# A nanobody against a cyanobacterial anti-sigma factor antagonist

The target is an anti-sigma factor antagonist from Cyanobacteriota, possibly a single domain of the protein. Its binding site consists of an exposed β-strand, a neighboring helix and adjoining loops.

Target sequence: MPGFDKVSPLRIDREIGQHCQIFRLSGIFDVFSVPTFCRVLEKSVEENPRNSILDFTDVDLIDSSSFGVLVDLCKKIQKNGGTLQIVGSPRVARVIQCLRLEQFLSLQPSVDAALRNLEKS

Starting nanobody: QVQLVESGGGLVQAGGTLKLSCAASGSDIIFDEMAWYRQAPGKQRELVASIKRSGPTKYADSVKGRFTISKDNAENTLYLRMNSLKPEDTAVYYCKAMVDGPDVRVSYWGQGTQVTVSS

Predicted structure:
């Protein structure tokens, strides 16, 4: 019988395009997985500092401490001339809105919407 | 840096045949999977066909029996042979190559090549 409480570690798919990069995340995004994500994102921004999209659609769990890290990363990326947009599940979007973090985090309803927003800039 | 360059697109009449190529350059990376995607105007990008390094392939139902994906490992080149083309196959076709790392799966996209099938 398969395991009952399977927990997926954080998986990161980095998609490198001509105009931006997309990080598609799945599994658990918490205090234990955030350091790995930060290393991946920071290295990626050094290679391509312009525009990044973080797709949390398939993230099963995200804890509240992780939002502070996202704000700090967004500020760092903006300081280097890039952008950071967040695509979340309805649950993640509601938490960002309830915490009033949308003024610090560019939240988009889909990756397609985030890509269209880059074209307006 | 990895670059993917698609070629072989163009205008063809319905029922015709095209062969797309995607050459990977600028890297010694051995890709774990390569794929063709397509995007028609106003539609979402969709998987057409994929091939894993170990050999297994997948096809969208709409192209099964008409399209064949293959890879030349020695030349690091991906192919798509498209037979019995229909106007519905009109789209920009994109090459995608994927490599699995310990912390991250990295995907690379080409710029695309236009395929237009006239009736």

All structures and outcomes here are computed, so they reflect a model's picture of the interface and no experiment. Numbering runs sequentially along each chain, without an antibody numbering scheme.

The nanobody's CDR3 loop initially lies along the target strand. Its Arg105 and Ser107, with framework Trp109, form backbone hydrogen bonds to target Ile12, Arg14 and Ile16. Binder Val106 and Tyr108 rest on Ile16, while Asp103 and Val104 reach the helix. Every replacement is made in the nanobody, and each design is built from and compared with the best design so far.

## CDR3 along the target strand

What happens when D100G and V106G put two glycines into CDR3? Predicted affinity falls. Binder Asp100 has no steady contact to lose, but Val106 covers target Ile16, and the new design has no reliable binding pose. Lost packing and a floppier backbone are plausible causes, though the two replacements cannot be separated.

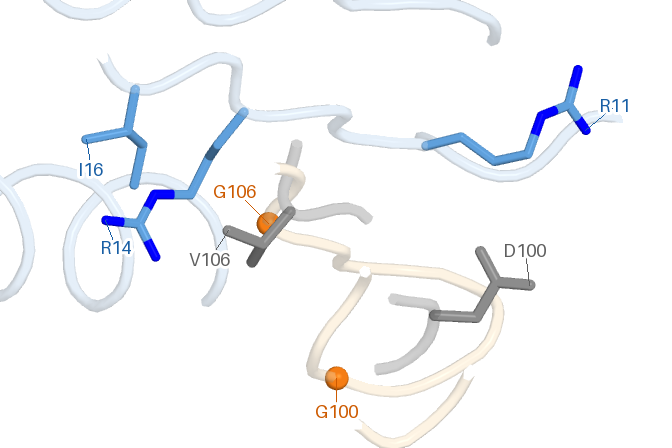
V106G and D100G near target Arg11, Arg14 and Ile16, with old side chains gray, new ones orange and target residues blue. Here and below, any dashes link polar atoms that lie close in one sampled model; only those that persist from model to model count as bonds in the text.

How does V106L fare on the starting design? It comes out behind in the prediction, and the model cannot place the nanobody with confidence. Leucine is hydrophobic too, but it is longer and lacks valine's strand-favoring β-branch, so it may sit less well against target Ile16.

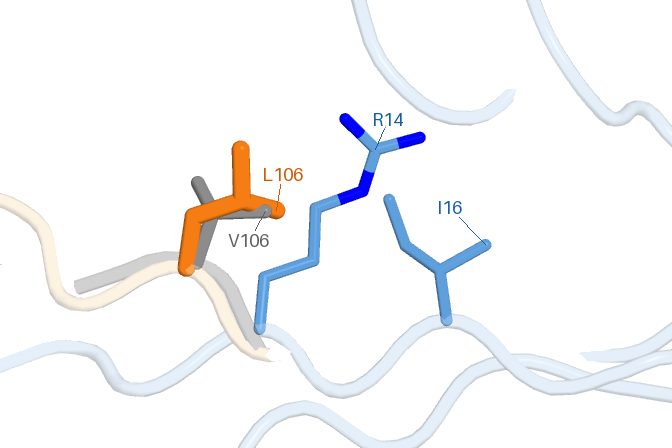
V106L, laid onto the earlier pose, beside target Arg14 and Ile16.

What do R105Y and S107L do together? They are predicted to destabilize the complex. Both original residues pair with the target strand through their backbones, and Ser107 also touches target Glu15. No dependable pose remains. The more hydrophobic pair may suit the charged surface poorly, but neither replacement can be blamed individually.

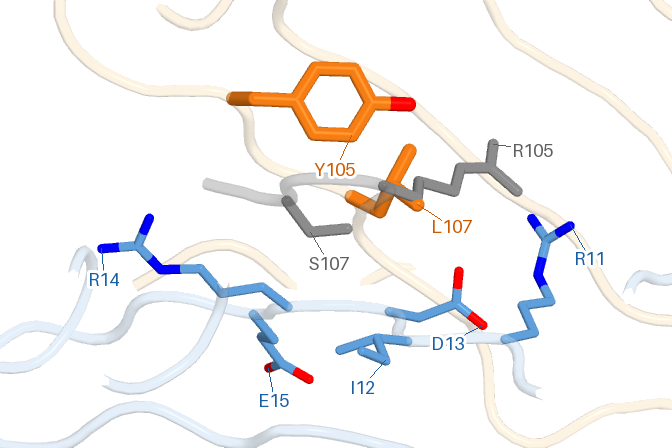
S107L and R105Y along target Arg11 to Glu15.

What about D103E with S107W? Predicted affinity is about unchanged. Binder Glu103 keeps the contact with target Thr36 and adds a salt bridge to Arg39. Trp107 preserves the backbone pairing and the packing on target Glu15, and it both touches and hydrogen-bonds to Asp13. Binder Arg105 gains a salt bridge to Asp13, while Val104 loses touch with target Arg14. The extra contacts bring no net advantage, so the starting design stays.

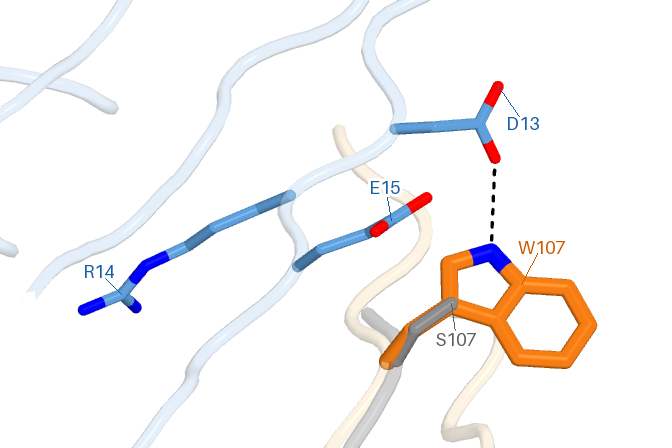
S107W beside target Asp13, Arg14 and Glu15.

How does the calculation treat R105K with Y108F? It disfavors them. Lysine keeps the charge at a strand-pairing position, and phenylalanine keeps the ring that lies on target Ile16, yet no convincing pose emerges. Arginine's guanidinium group or tyrosine's hydroxyl may matter, but the original contacts do not show why.

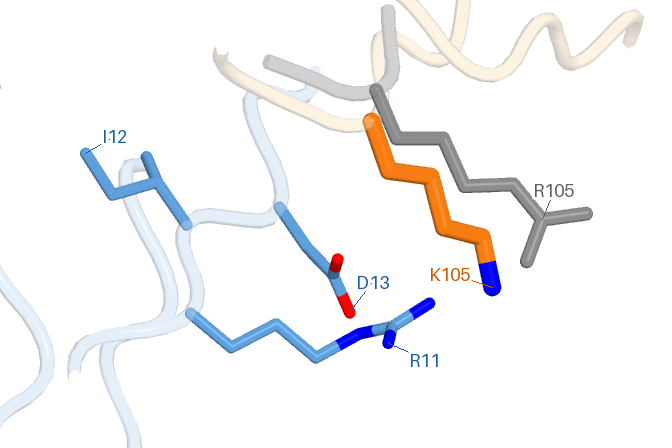
R105K near target Arg11, Ile12 and Asp13.

What follows from R105E and S107I? The pair is predicted to diminish binding, and the pose becomes uncertain. Glutamate places a negative charge near target Asp13, while isoleucine removes a hydroxyl beside Glu15. Either could disturb the strand pairing at these positions.

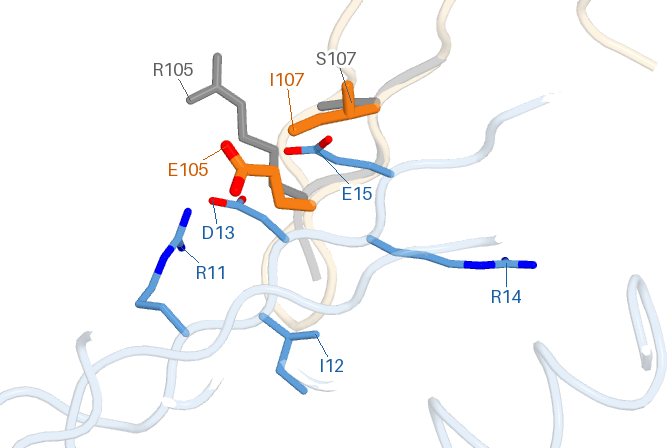
S107I and R105E, laid onto the earlier pose, along target Arg11 to Glu15.

Where does V106Y leave the design? It finishes behind in the prediction. A large aromatic ring takes the place of the valine on target Ile16, and the nanobody no longer has a well-defined placement. Together with the leucine result, this suggests that the spot suits a compact side chain.

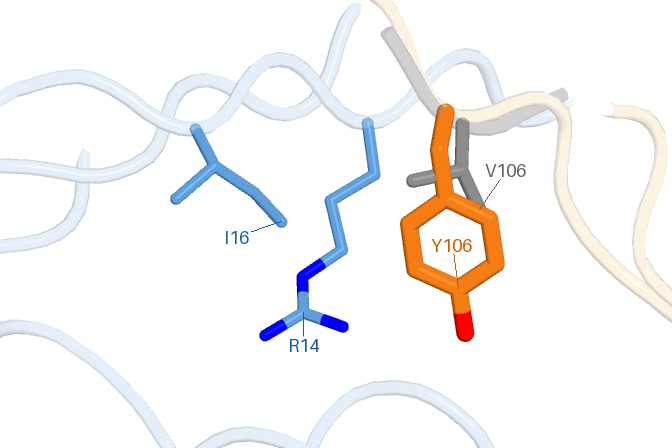
V106Y beside target Arg14 and Ile16.

What is the effect of S107N? Predicted affinity rises, making this the best design so far. Like serine, Asn107 pairs with the backbone of target Arg14 and Ile16 and lies against Glu15, but it adds a hydrogen bond to Glu15. Its amide probably reaches the carboxylate more easily than serine's short hydroxyl. Binder Trp109 also gains a backbone hydrogen bond to target Gln18.

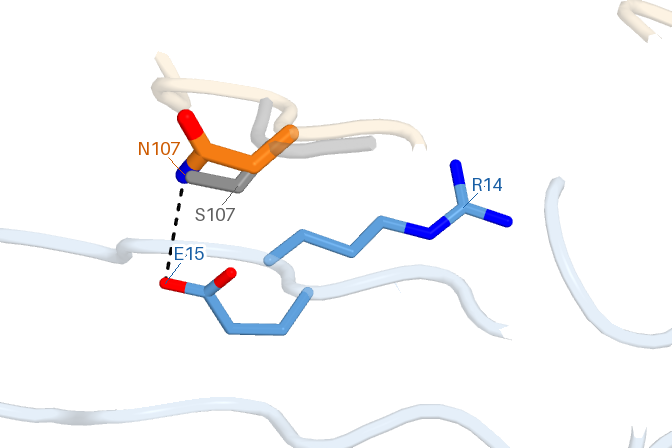
S107N beside target Arg14 and Glu15.

## Where the strand meets the helix

With Asn107 carried forward, what do D103V and V104D achieve? They are predicted to stabilize the complex, and both are kept. Binder Asp103 has a salt bridge to target Arg39 in the Asn107 design; valine gives that up but still touches Thr36. Asp104 retains valine's contact with target Ile12, loses the one with Val40 and forms a salt bridge to Arg14. The negative charge may be more useful at 104, although this design changes both positions at once.

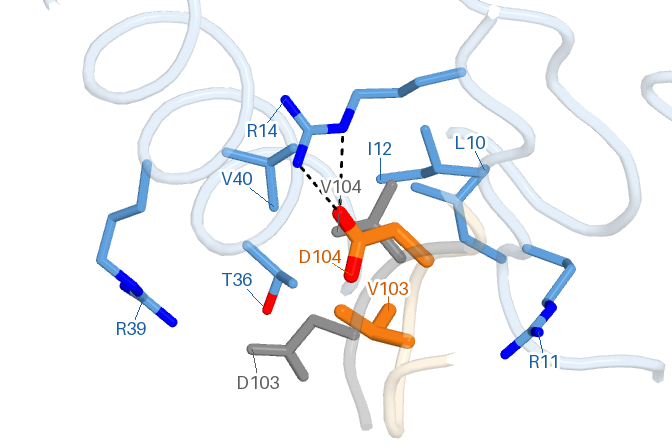
D103V and V104D among target residues including Ile12, Arg14, Thr36, Arg39 and Val40.

How does V106L perform in this new setting? Predicted affinity falls sharply. Leucine packs against target Arg14 and Ile16 just as valine now does, and binder Asp104 and Asn107 even gain contacts with Arg14. The contacts do not explain the drop, though a poorer fit to the strand would account for both leucine designs.

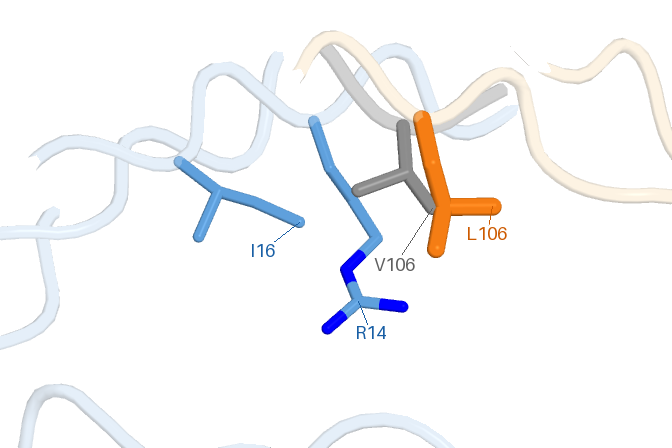
V106L against target Arg14 and Ile16.

What results from D100N together with V103D? The calculation favors the pair, which becomes the best design so far. Binder Asp100 has a salt bridge to target Arg11 in the preceding best, whereas Asn100 makes no lasting contact. The restored Asp103 keeps touching target Thr36 and recovers the bridge to Arg39, and binder Asp104 now packs on Val40. Acids at both 103 and 104 plausibly complement this basic patch, but the contribution of Asn100 is unresolved.

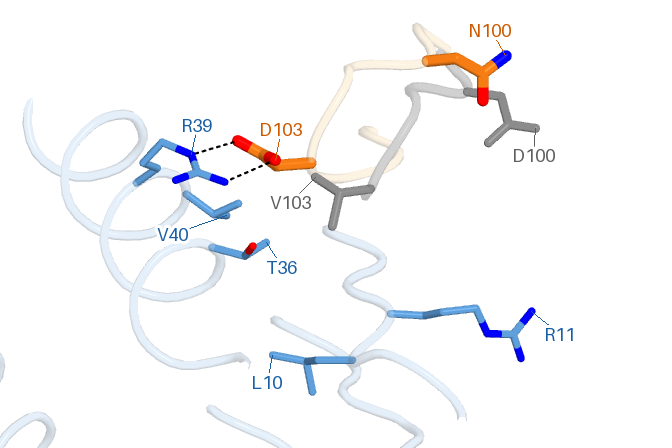
V103D and D100N near target Arg11, Thr36, Arg39 and Val40.

What does D104N do to this design? It is predicted to diminish binding greatly. Binder Asp104 now bridges both target Arg14 and Lys43 while packing on Ile12 and Val40; asparagine keeps only the Ile12 contact. Binder Arg105 also trades its backbone pairing with Ile12 for a hydrogen bond to target Asp13. Since asparagine is almost the same size as aspartate, the missing charge is the likely cause.

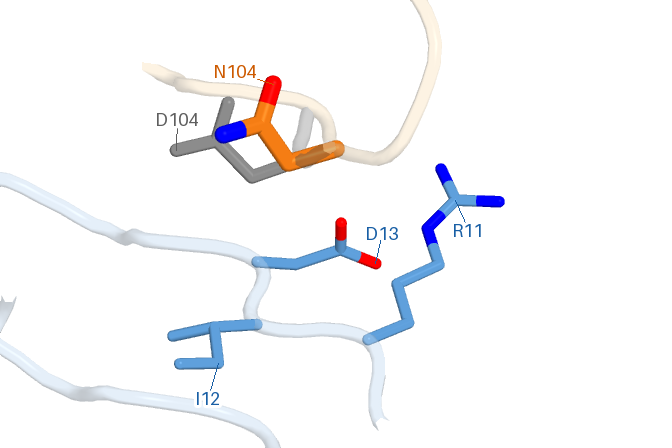
D104N, with the old binder laid onto the new pose, near target Arg11, Ile12 and Asp13.

And D104Y? It comes out far behind in the prediction, with no trustworthy pose. Tyrosine cannot form the salt bridges to target Arg14 and Lys43, and its ring may crowd the space between Ile12 and Val40.

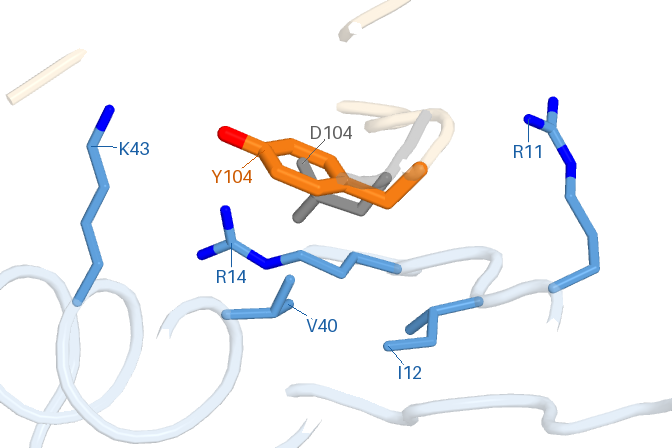
D104Y near target Ile12, Arg14, Val40 and Lys43.

What if D104V brings back the original residue? Predicted affinity falls, though less steeply than with asparagine or tyrosine. Valine packs against target Ile12, Arg14 and Val40 but forms neither salt bridge. Its hydrophobic contact seems to make up for only part of the lost charge.

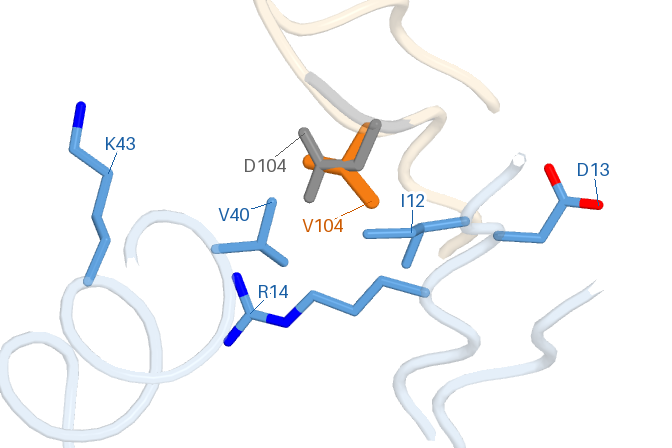
D104V near target Ile12, Arg14, Val40 and Lys43.

## The paired strand and its side chains

What happens when D104V is combined with N107S? The complex is predicted to be strongly destabilized. Valine again trades the salt bridges for packing, and Ser107 keeps the backbone pairing but lacks the hydrogen bond to target Glu15. Binder Val106 also loses contact with target Arg14, and Trp109 its bond to Gln18. The drop exceeds that for D104V alone, which supports a separate contribution from Asn107.

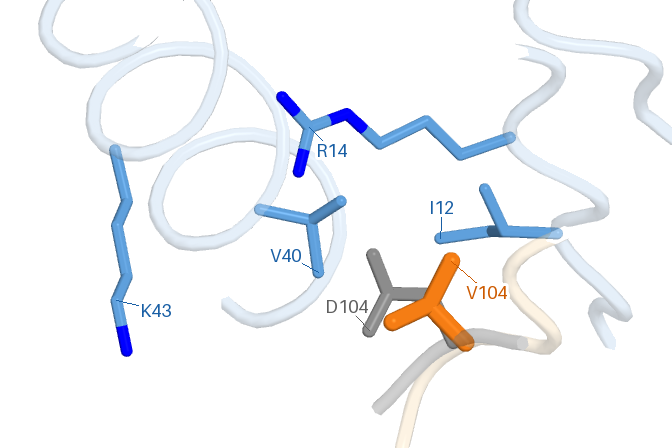
D104V beside target Ile12, Arg14, Val40 and Lys43.

How do R105E and Y108M fare? The calculation heavily disfavors them and finds no secure pose. Besides pairing with the strand, binder Arg105 now rests on target Asp13, which could repel a glutamate. Methionine removes the aromatic ring from target Ile16. Either change, or both, may be responsible.

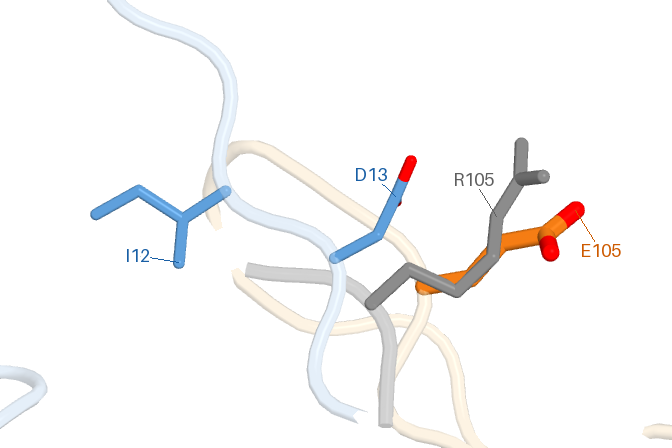
R105E, laid onto the earlier pose, near target Ile12 and Asp13.

## What the target wants from a binder

The best design overall carries D100N, V104D and S107N, with position 103 back at aspartate. It comes out far ahead of the start in the prediction, and its interface is modelled with confidence.

Final nanobody: QVQLVESGGGLVQAGGTLKLSCAASGSDIIFDEMAWYRQAPGKQRELVASIKRSGPTKYADSVKGRFTISKDNAENTLYLRMNSLKPEDTAVYYCKAMVNGPDDRVNYWGQGTQVTVSS

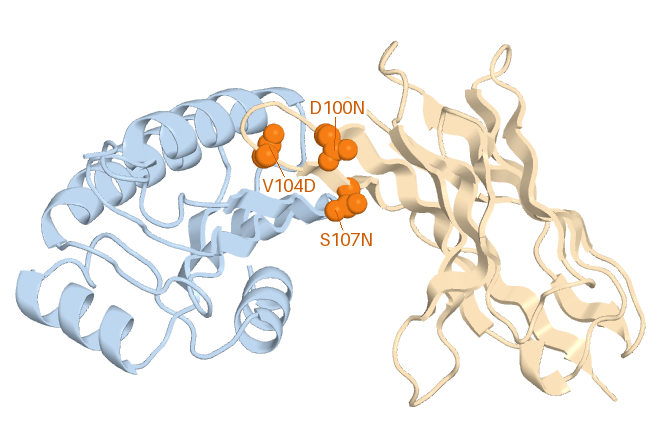
The final complex, with the target pale blue, the binder pale orange and side chains that differ from the start as orange spheres.

The predictions favor a binder that pairs with the target's exposed strand, using the backbone of positions 105, 107 and 109 against target Ile12, Arg14 and Ile16. At the margins, binder Gln1 bonds to the backbone of target Glu47, and Gln111 touches Gln18.

The clearest side-chain preferences are aspartate at 104, between target Arg14 and Lys43, and asparagine at 107, bonded to Glu15. Compact valine suits 106, over Ile16. An acid at 103 can reach target Arg39, although its benefit is never isolated, and neither is that of Asn100. Arg105 and Tyr108 are best retained, since every design that changes them falls behind, albeit always alongside a second replacement.

The predictions argue against removing the charge at 104, enlarging the side chain at 106 or making the loop glycine-rich. Designs with glutamate at 105, or with leucine or isoleucine at 107, are also disfavored, though these appear only in pairs of replacements.